# A nanobody against a Phaeodactylibacter nucleotidyltransferase, one replacement at a time

A leucine on a helix marked the center of this binding site, with four nanobody side chains packed around it. Acidic residues followed it along the helix, leading into a loop of three lysines. The target was a nucleotidyltransferase from Phaeodactylibacter xiamenensis, possibly just one domain of it.

Target sequence: MQLKQQHIDIIQRYFSQQPVKRAYLFGSYAKAEADANSDVDILVDLEYKEGIGLLFIEMQLALEDLLKKKVDLVSTKALSKHIAPLIEKDKRLIYEK

Starting nanobody: QVQLQESGGGLVQPGGSLRLSCAASGRTISDYHMSWFRQAPGKEREFVAVASRFGGRAFYADSVQGRFTVSRDDAKNTVYLQMNSLKPEDTAVYYCAILKYSGGEFNVKYWGQGTQVTVSS

In silico complex, binder last:
């Protein structure tokens, strides 16, 4: 299953108010392979600013409350070289500033 | 209509351990992010740790990362903070809290009463 447009709209509106340059879906929702219990996997390209670490935690928790789904938020700076190629193949742009 | 009661605080030597508990009543905690904050004398209350509502994924302040572990048992309506390798800087009143994002901002919906942790030789 794909992520519903109403959830994509929520993500876009939320990120427009955050220091996020771009955001991508990846994982099962990006591949249309998700089920009702699947995590929403989001890759973000952040604008650096002081306090970004705590803000990153807040963004993850906020998205879980807004979407009422488990959210796995990953920054582009935190990608390991082992995971990055997998994400690059199936990621789908959902927000750009 | 939610009450949070912390327990397990006390006096401990540097390098010691304590386990805090927070019992919730009035509502089940399964829909909430469960968090710990602390306040040292003369300082502002600061974030310590959170166990997220979905699966209890844990996030920590940098100052406690690797030493503290937050966990939750939704069946017992209880959240825990395991504190290892305690330092004098960890001396504070520790508060359990429920976090929720609504109205465009995070709010602490409910605070506990607090439990004192003192790390001193």
């Amino acid at each position: 299953m794909q992520l519903k447009q109403q959830h994509i709209d929520i993500i876009q509106r939320y990120f427009s108010q955050q220091p996020v340059k771009r955001a991508y879906l990846f994982g099962s929702y990006a591949k249309a392979e998700a089920d009702a219990n699947s995590d929403v996997d989001i890759l973000v390209d952040l604008e650096y600013k002081e306090g970004i670490g705590l803000l990153f935690i807040e963004m993850q928790l906020a998205l879980e409350d807004l979407l009422k789904k488990k959210v796995d938020l990953v920054s582009t700076k935190a990608l390991s070289k082992h995971i990055a190629p997998l994400i690059e193949k199936d990621k789908r742009l959902i927000y750009e500033k | 209509q939610v009450q949070l009661q912390e327990s397990g605080g006390g006096l401990v030597q540097p390098g010691g351990s304590l386990r805090l508990s927070c019992a919730a009543s009035g509502r089940t905690i399964s829909d909430y992010h469960m968090s710990w904050f602390r306040q040292a004398p003369g300082k502002e209350r600061e974030f310590v740790a959170v166990a997220s509502r979905f699966g209890g994924r844990a996030f920590y302040a940098d100052s406690v990362q690797g030493r503290f572990t937050v966990s939750r048992d939704d069946a017992k309506n209880t959240v825990y903070l395991q504190m290892n390798s305690l330092k004098p800087e960890d001396t504070a009143v520790y508060y359990c809290a429920i976090l929720k994002y609504s109205g465009g901002e995070f709010n602490v919906k409910y605070w506990g009463q607090g439990t004192q942790v003192t790390v001193s030789s």

That leucine was the target's L61, with positions counted sequentially along each chain rather than by an antibody scheme. Every structure and binding effect described here was computed, not measured. Each variant was built on the working design, the best one so far, and compared with it.

## R57S

The binder's R57, in CDR2, formed a salt bridge with the target's D72 and a hydrogen bond to the backbone of V71, while lying against the like-charged K70. Serine was predicted to be tolerated, with no real change in rank, and R57 stayed.

S57 only grazed the target, but the binder's S52 gained a hydrogen bond to E64, and its G55 a backbone hydrogen bond to K70. These bonds, and relief from charge repulsion, may have offset the losses.

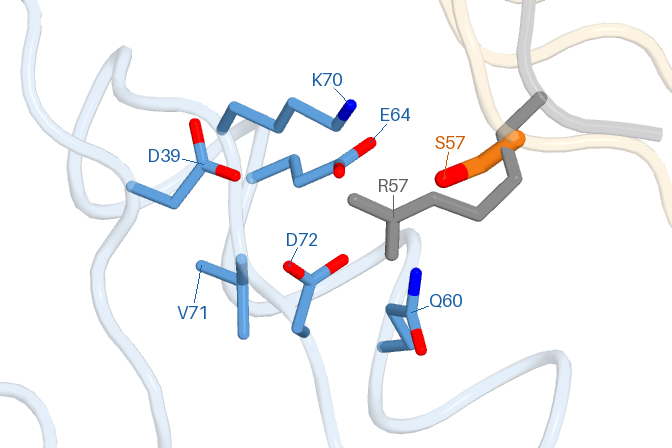
R57S near the target's K70, V71 and D72, with the old side chain gray, the new one orange and target residues blue. Here and below, any dashes link polar atoms that lie close in one sampled model; only those that persist from model to model count as bonds in the text.

## H33V

In CDR1, the binder's H33 packed against the target's L61 and hydrogen-bonded to both its backbone and D65. The valine variant ranked far lower.

No reliable binding pose emerged. Valine is short and has no polar side-chain atoms, so it could not have supplied either hydrogen bond.

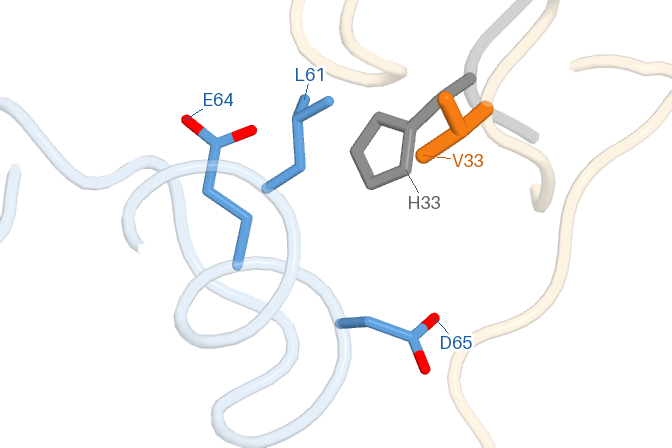
H33V beside the target's L61, E64 and D65.

## H33R

Arginine was then placed at the same binder position, where histidine contacted the target's L61 and D65. It was predicted to impair binding severely.

The complex again had no dependable model. Arginine can donate hydrogen bonds and pair with aspartate, which suggested that histidine's compact geometry mattered as well as its polarity.

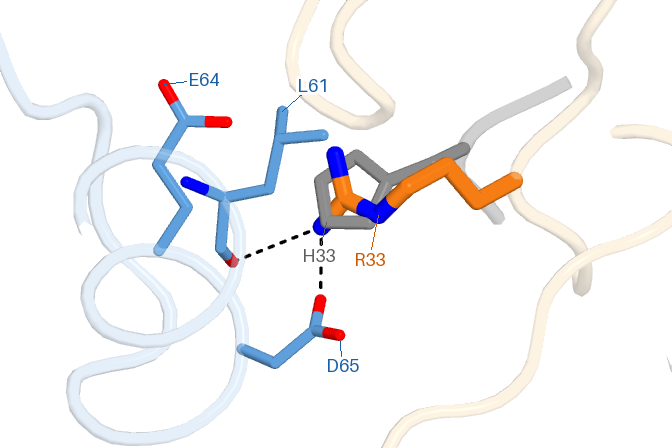
H33R with the target's L61, E64 and D65.

## S52R

The binder's S52, in CDR2, only brushed the target's L61 and E64. With arginine there, the variant outperformed the working design in silico and took its place.

R52 packed against Q60, formed salt bridges with E64 and D72, and hydrogen-bonded to the backbone of V71. The binder's R57 lost its own bridge to D72. A long, positive side chain probably suited this spot because it could link the acidic helix to the neighboring strand.

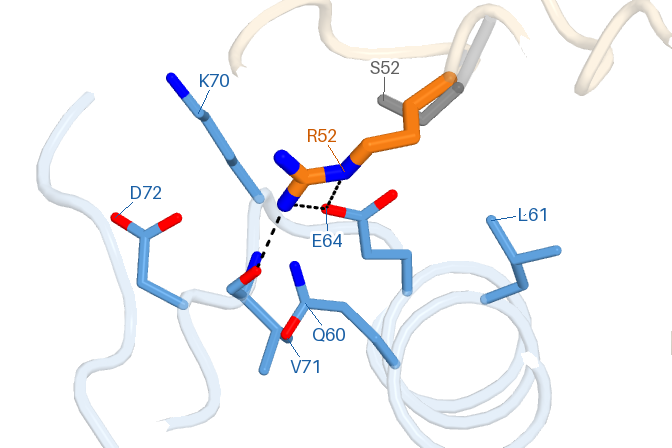
S52R among the target's Q60, E64, V71 and D72.

## R53F

Next door, the binder's R53 made a salt bridge with the target's D65. Phenylalanine was predicted to be highly damaging.

The variant could not be placed on the target with confidence. A nonpolar ring offers a carboxylate no charge partner, so the missing salt bridge was a likely cause.

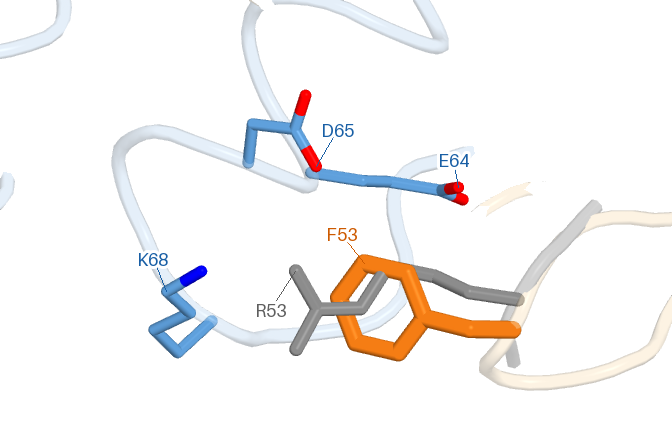
R53F near the target's E64, D65 and K68.

## R52F

Phenylalanine also replaced the binder's R52, which contacted the target's Q60, E64, V71 and D72. This variant underperformed badly in silico.

Its binding pose was uncertain. The ring kept the position bulky but could form neither salt bridges nor the hydrogen bond to V71, suggesting that size alone was not enough.

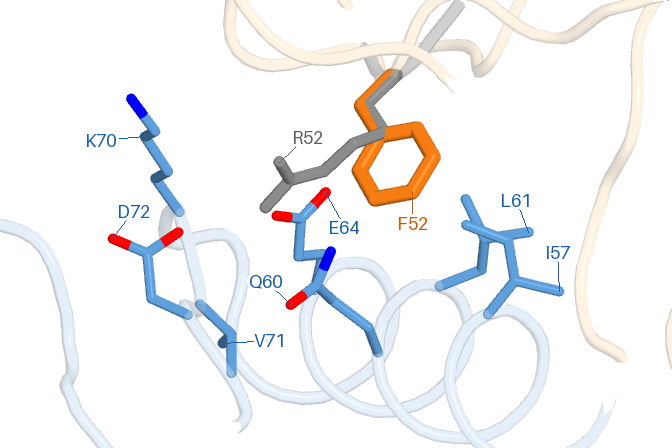
R52F among the target's Q60, E64, V71 and D72.

## F106D

In CDR3, the binder's F106 rested on the target's E58, L61 and A62. Aspartate was predicted to improve binding and joined R52 in the working design.

D106 made no lasting contact with the target. The contacts did not explain the gain, though the result suggested that this ring's packing was dispensable.

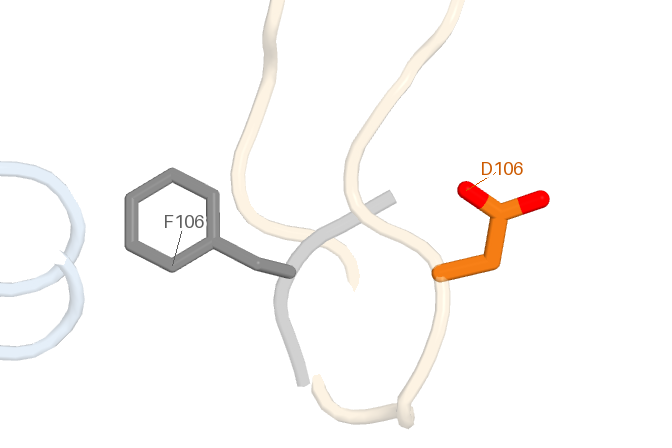
F106D, with the old binder laid onto the new pose and no target residue near enough to draw.

## F59W

The binder's F59, in CDR2, lay against the target's I57 and Q60. Enlarging it to tryptophan sent the variant far down the ranking.

No convincing pose was found. Tryptophan keeps the aromatic character, but its double ring may have been too large for the space beside the helix.

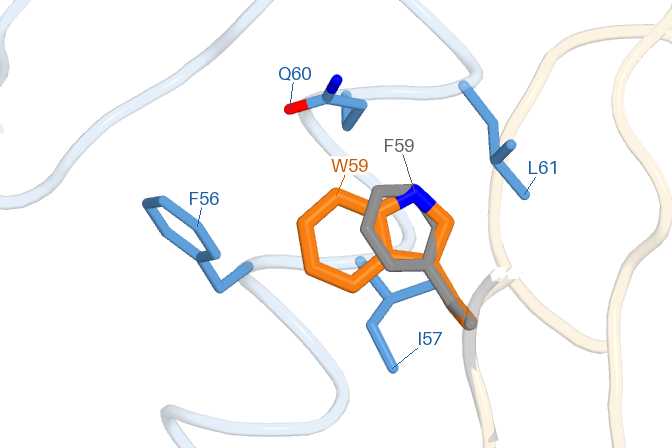
F59W laid onto the earlier design's pose, beside the target's I57, Q60 and L61.

## F54D

The ring of the binder's F54, also in CDR2, packed against the target's E64 and the lysine loop, K68, K69 and K70. Aspartate was predicted to impair binding sharply.

The model settled on no clear pose, despite the apparent charge match with the lysines. Lysines also have long hydrocarbon stems, and covering those probably mattered more here than pairing with their tips.

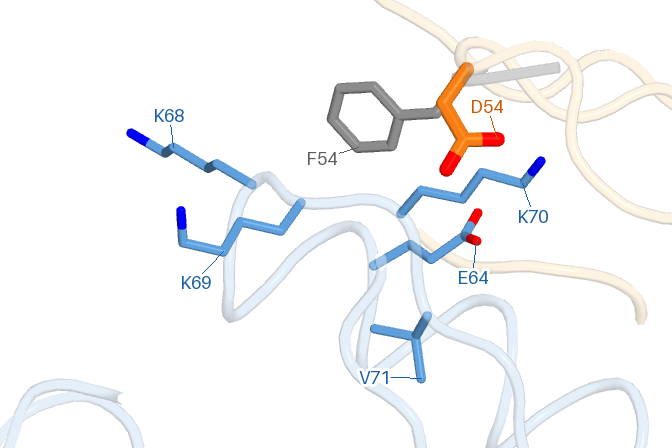
F54D laid onto the earlier design's pose, near the target's E64, K68, K69 and K70.

## L99I

The binder's L99, in CDR3, made only glancing contact with the target's L61. Its isomer isoleucine ranked higher and was carried forward with R52 and D106.

I99 itself just skimmed D65, but the binder's Y101 gained packing on L61 while leaving Y14 and L66. The benefit may have been indirect, with the β-branched side chain nudging CDR3 toward the central leucine.

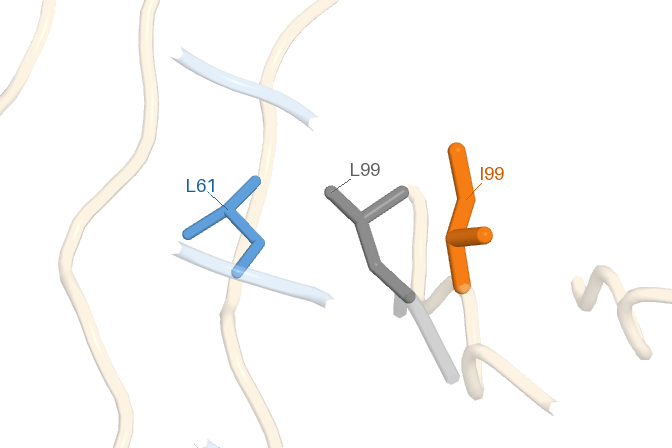
L99I next to the target's L61.

## H33R on the updated design

By now the binder's H33 packed against the target's E64, in addition to its contacts with L61 and D65. Arginine, tried in this new background, was predicted to be very damaging.

As before, it gave no trustworthy pose. The intervening replacements had apparently not made the position any more accommodating.

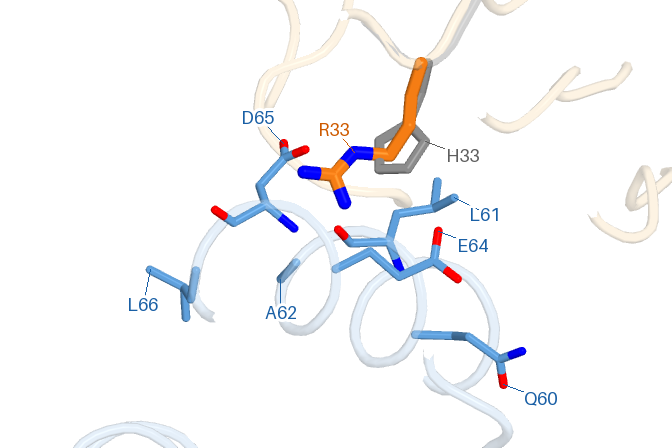
H33R laid onto the earlier design's pose, near the target's L61, E64 and D65.

## F54L

Leucine took the place of the binder's F54, the ring spanning the target's E64 and three lysines. The variant ranked much lower.

L54 still touched all three lysines but no longer packed on E64. The binder's H33 also lost its packing on E64, while R52 gained contact with L61. Hydrophobicity alone seemed insufficient, perhaps because a broad, flat ring covered the patch better.

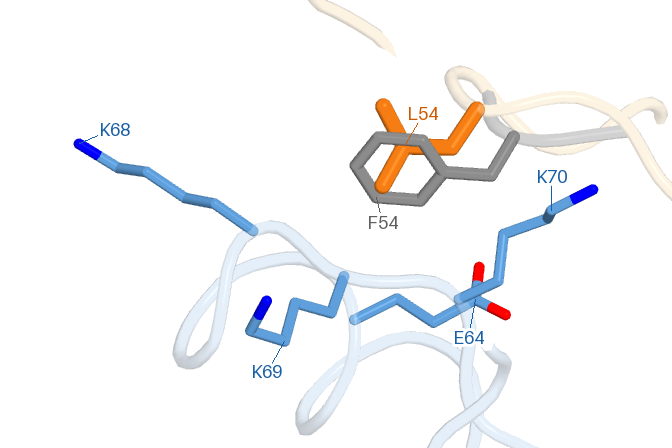
F54L against the target's E64, K68, K69 and K70.

## G103L

The binder's G103, in CDR3, was in faint contact with the target's Y14, Q17 and L66. Leucine there underperformed by a wide margin in silico.

The resulting pose was unreliable. The added side chain may have crowded the interface, or the loop may have needed backbone angles that glycine adopts more easily.

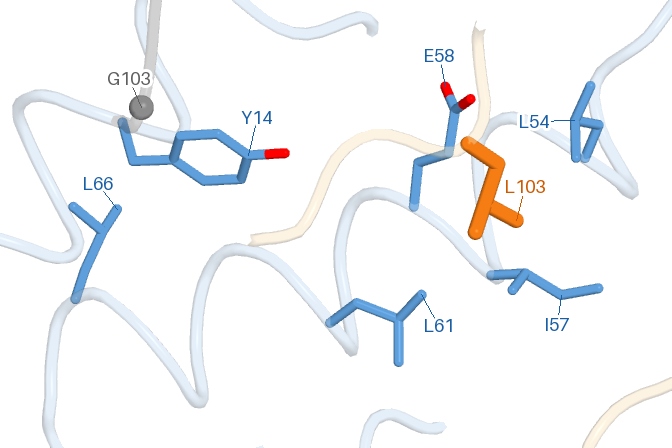
G103L laid onto the earlier design's pose, near the target's Y14, L61 and L66.

## R52M

At this stage, the binder's R52 held a salt bridge with the target's E64 and a hydrogen bond to the backbone of V71. Methionine was predicted to weaken binding greatly.

No well-defined complex emerged. Methionine is long and flexible like arginine but lacks its charged, hydrogen-bonding tip, which was probably what counted.

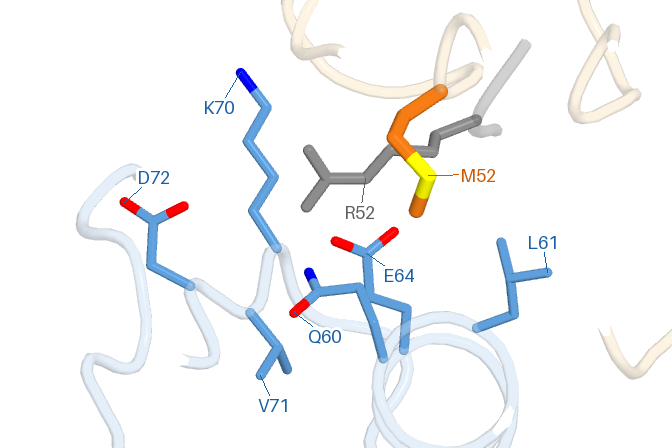
R52M among the target's Q60, E64, V71 and D72.

## F54R

Arginine was substituted for the binder's F54, which still packed on the target's E64 and lysine loop. It ranked far below the working design.

The pose was left in doubt. A positive charge beside three lysines may have been repelled, but the shortcoming shared with aspartate and leucine was the absence of an aromatic ring.

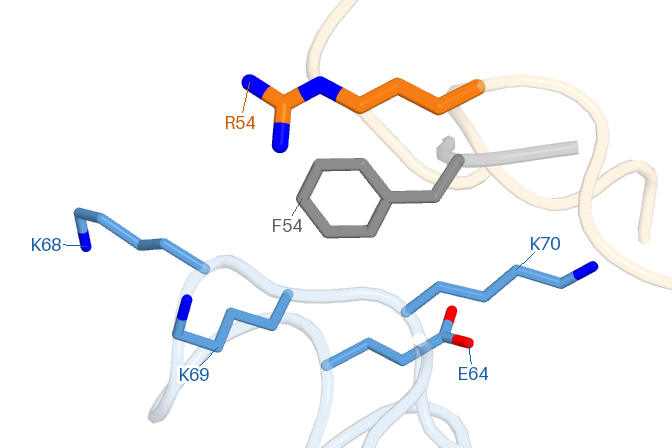
F54R laid onto the earlier design's pose, near the target's E64, K68, K69 and K70.

## A58S

The binder's A58, in CDR2, had no persistent contact with the target. Serine left the ranking essentially unchanged, and alanine was kept.

S58 made no lasting contact either, as might be expected of a small change away from the binding surface.

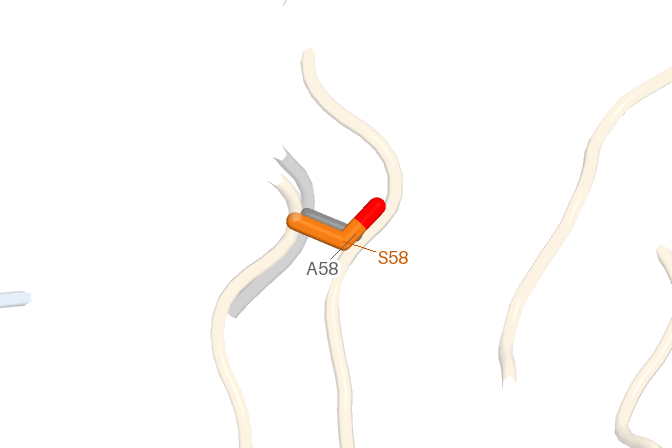
A58S, with no target residue close enough to draw.

## R52N

Asparagine replaced the binder's R52, the link between the target's E64 and the backbone of V71. The change was predicted to be strongly damaging.

N52 hydrogen-bonded to E64, but the salt bridge and the bond to V71 were gone. Together with phenylalanine and methionine, this suggested that arginine's advantage lay in combining reach with a positive, hydrogen-bonding tip.

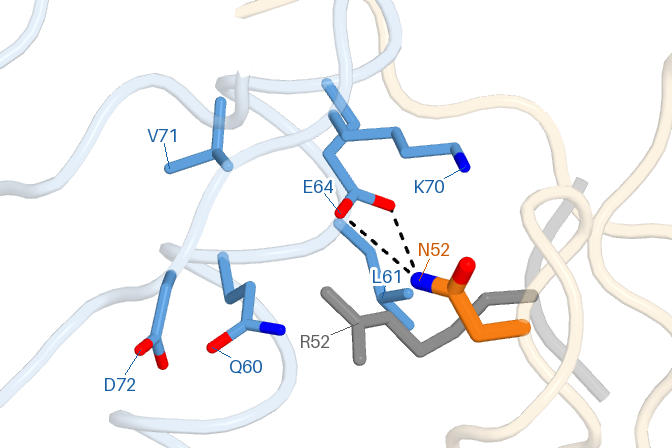
R52N among the target's Q60, E64, V71 and D72.

## G55E

In CDR2, the binder's G55 lightly touched the target's K70. The glutamate variant underperformed in silico.

E55 hydrogen-bonded to K70 through its backbone but formed no salt bridge, and the binder's R52 now sat close to that like-charged lysine. This repulsion, or the loss of glycine's flexibility, may have outweighed the new bond.

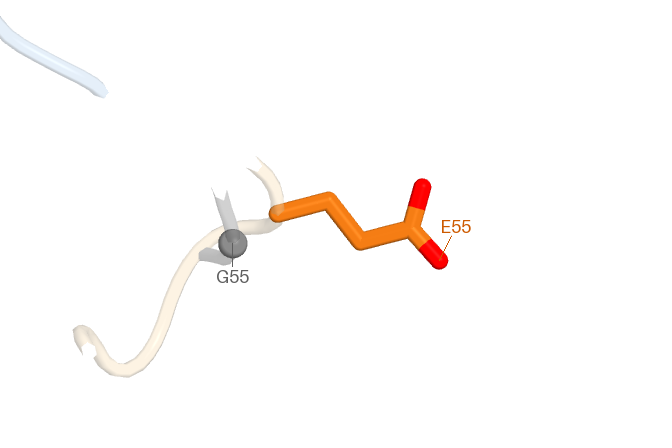
G55E, with no target residue near enough to be shown.

## H33L

Leucine was tried in place of the binder's H33, which packed on the target's L61 and E64 and hydrogen-bonded to D65 and the L61 backbone. It was predicted to impair binding heavily.

No credible pose resulted. Leucine is close to histidine in size but lacks its hydrogen-bonding groups. With valine and arginine, it pointed to a need for both compact shape and polarity.

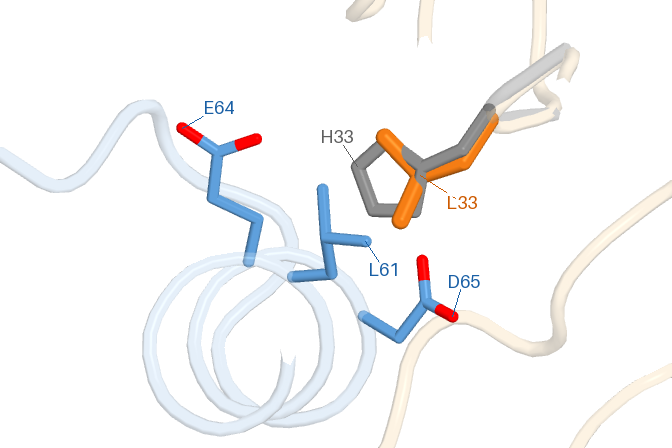
H33L laid onto the earlier design's pose, near the target's L61, E64 and D65.

## The final design

The best design overall was S52R + L99I + F106D. It ranked far higher than the starting nanobody, and its interface was predicted with confidence.

Final sequence: QVQLQESGGGLVQPGGSLRLSCAASGRTISDYHMSWFRQAPGKEREFVAVARRFGGRAFYADSVQGRFTVSRDDAKNTVYLQMNSLKPEDTAVYYCAIIKYSGGEDNVKYWGQGTQVTVSS

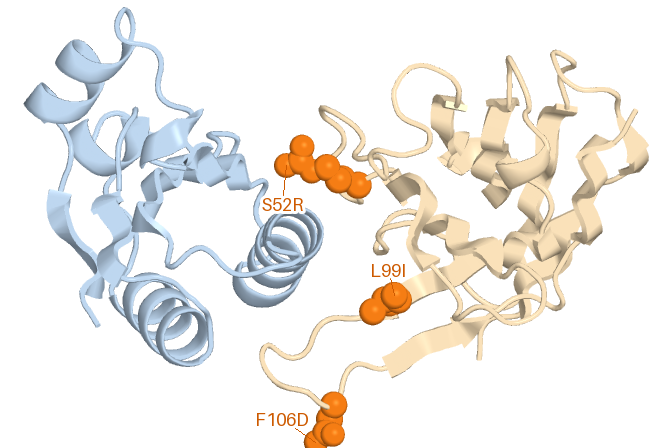
The whole final complex, with the target pale blue, the binder pale orange and the side chains that differ from the start as orange spheres.

## What this target wants from a binder

The predictions favor nonpolar packing along the target's helix, paired with well-placed polar contacts. The binder's H33, V50 and Y101 surrounded L61, while F47 covered L54 and I57, and F59 lay on I57 and Q60. Of these, only positions 33 and 59 were varied, favoring histidine at 33 and phenylalanine over the larger tryptophan at 59.

On the acidic stretch, the models favor arginine at binder position 52, bridging E64 and the V71 backbone, and at 53, pairing with D65. That aspartate also held hydrogen bonds with H33 and the backbone of Y101. The lysine loop was best met by phenylalanine at 54.

In CDR3, the predictions prefer isoleucine at 99 and aspartate at 106, although neither made substantial target contact. Positions 57 and 58 each tolerated serine. The computed results argue against removing the charge at 52 or 53, trading the ring at 54 for a charged or aliphatic side chain, or replacing the glycines at 55 and 103 with large residues.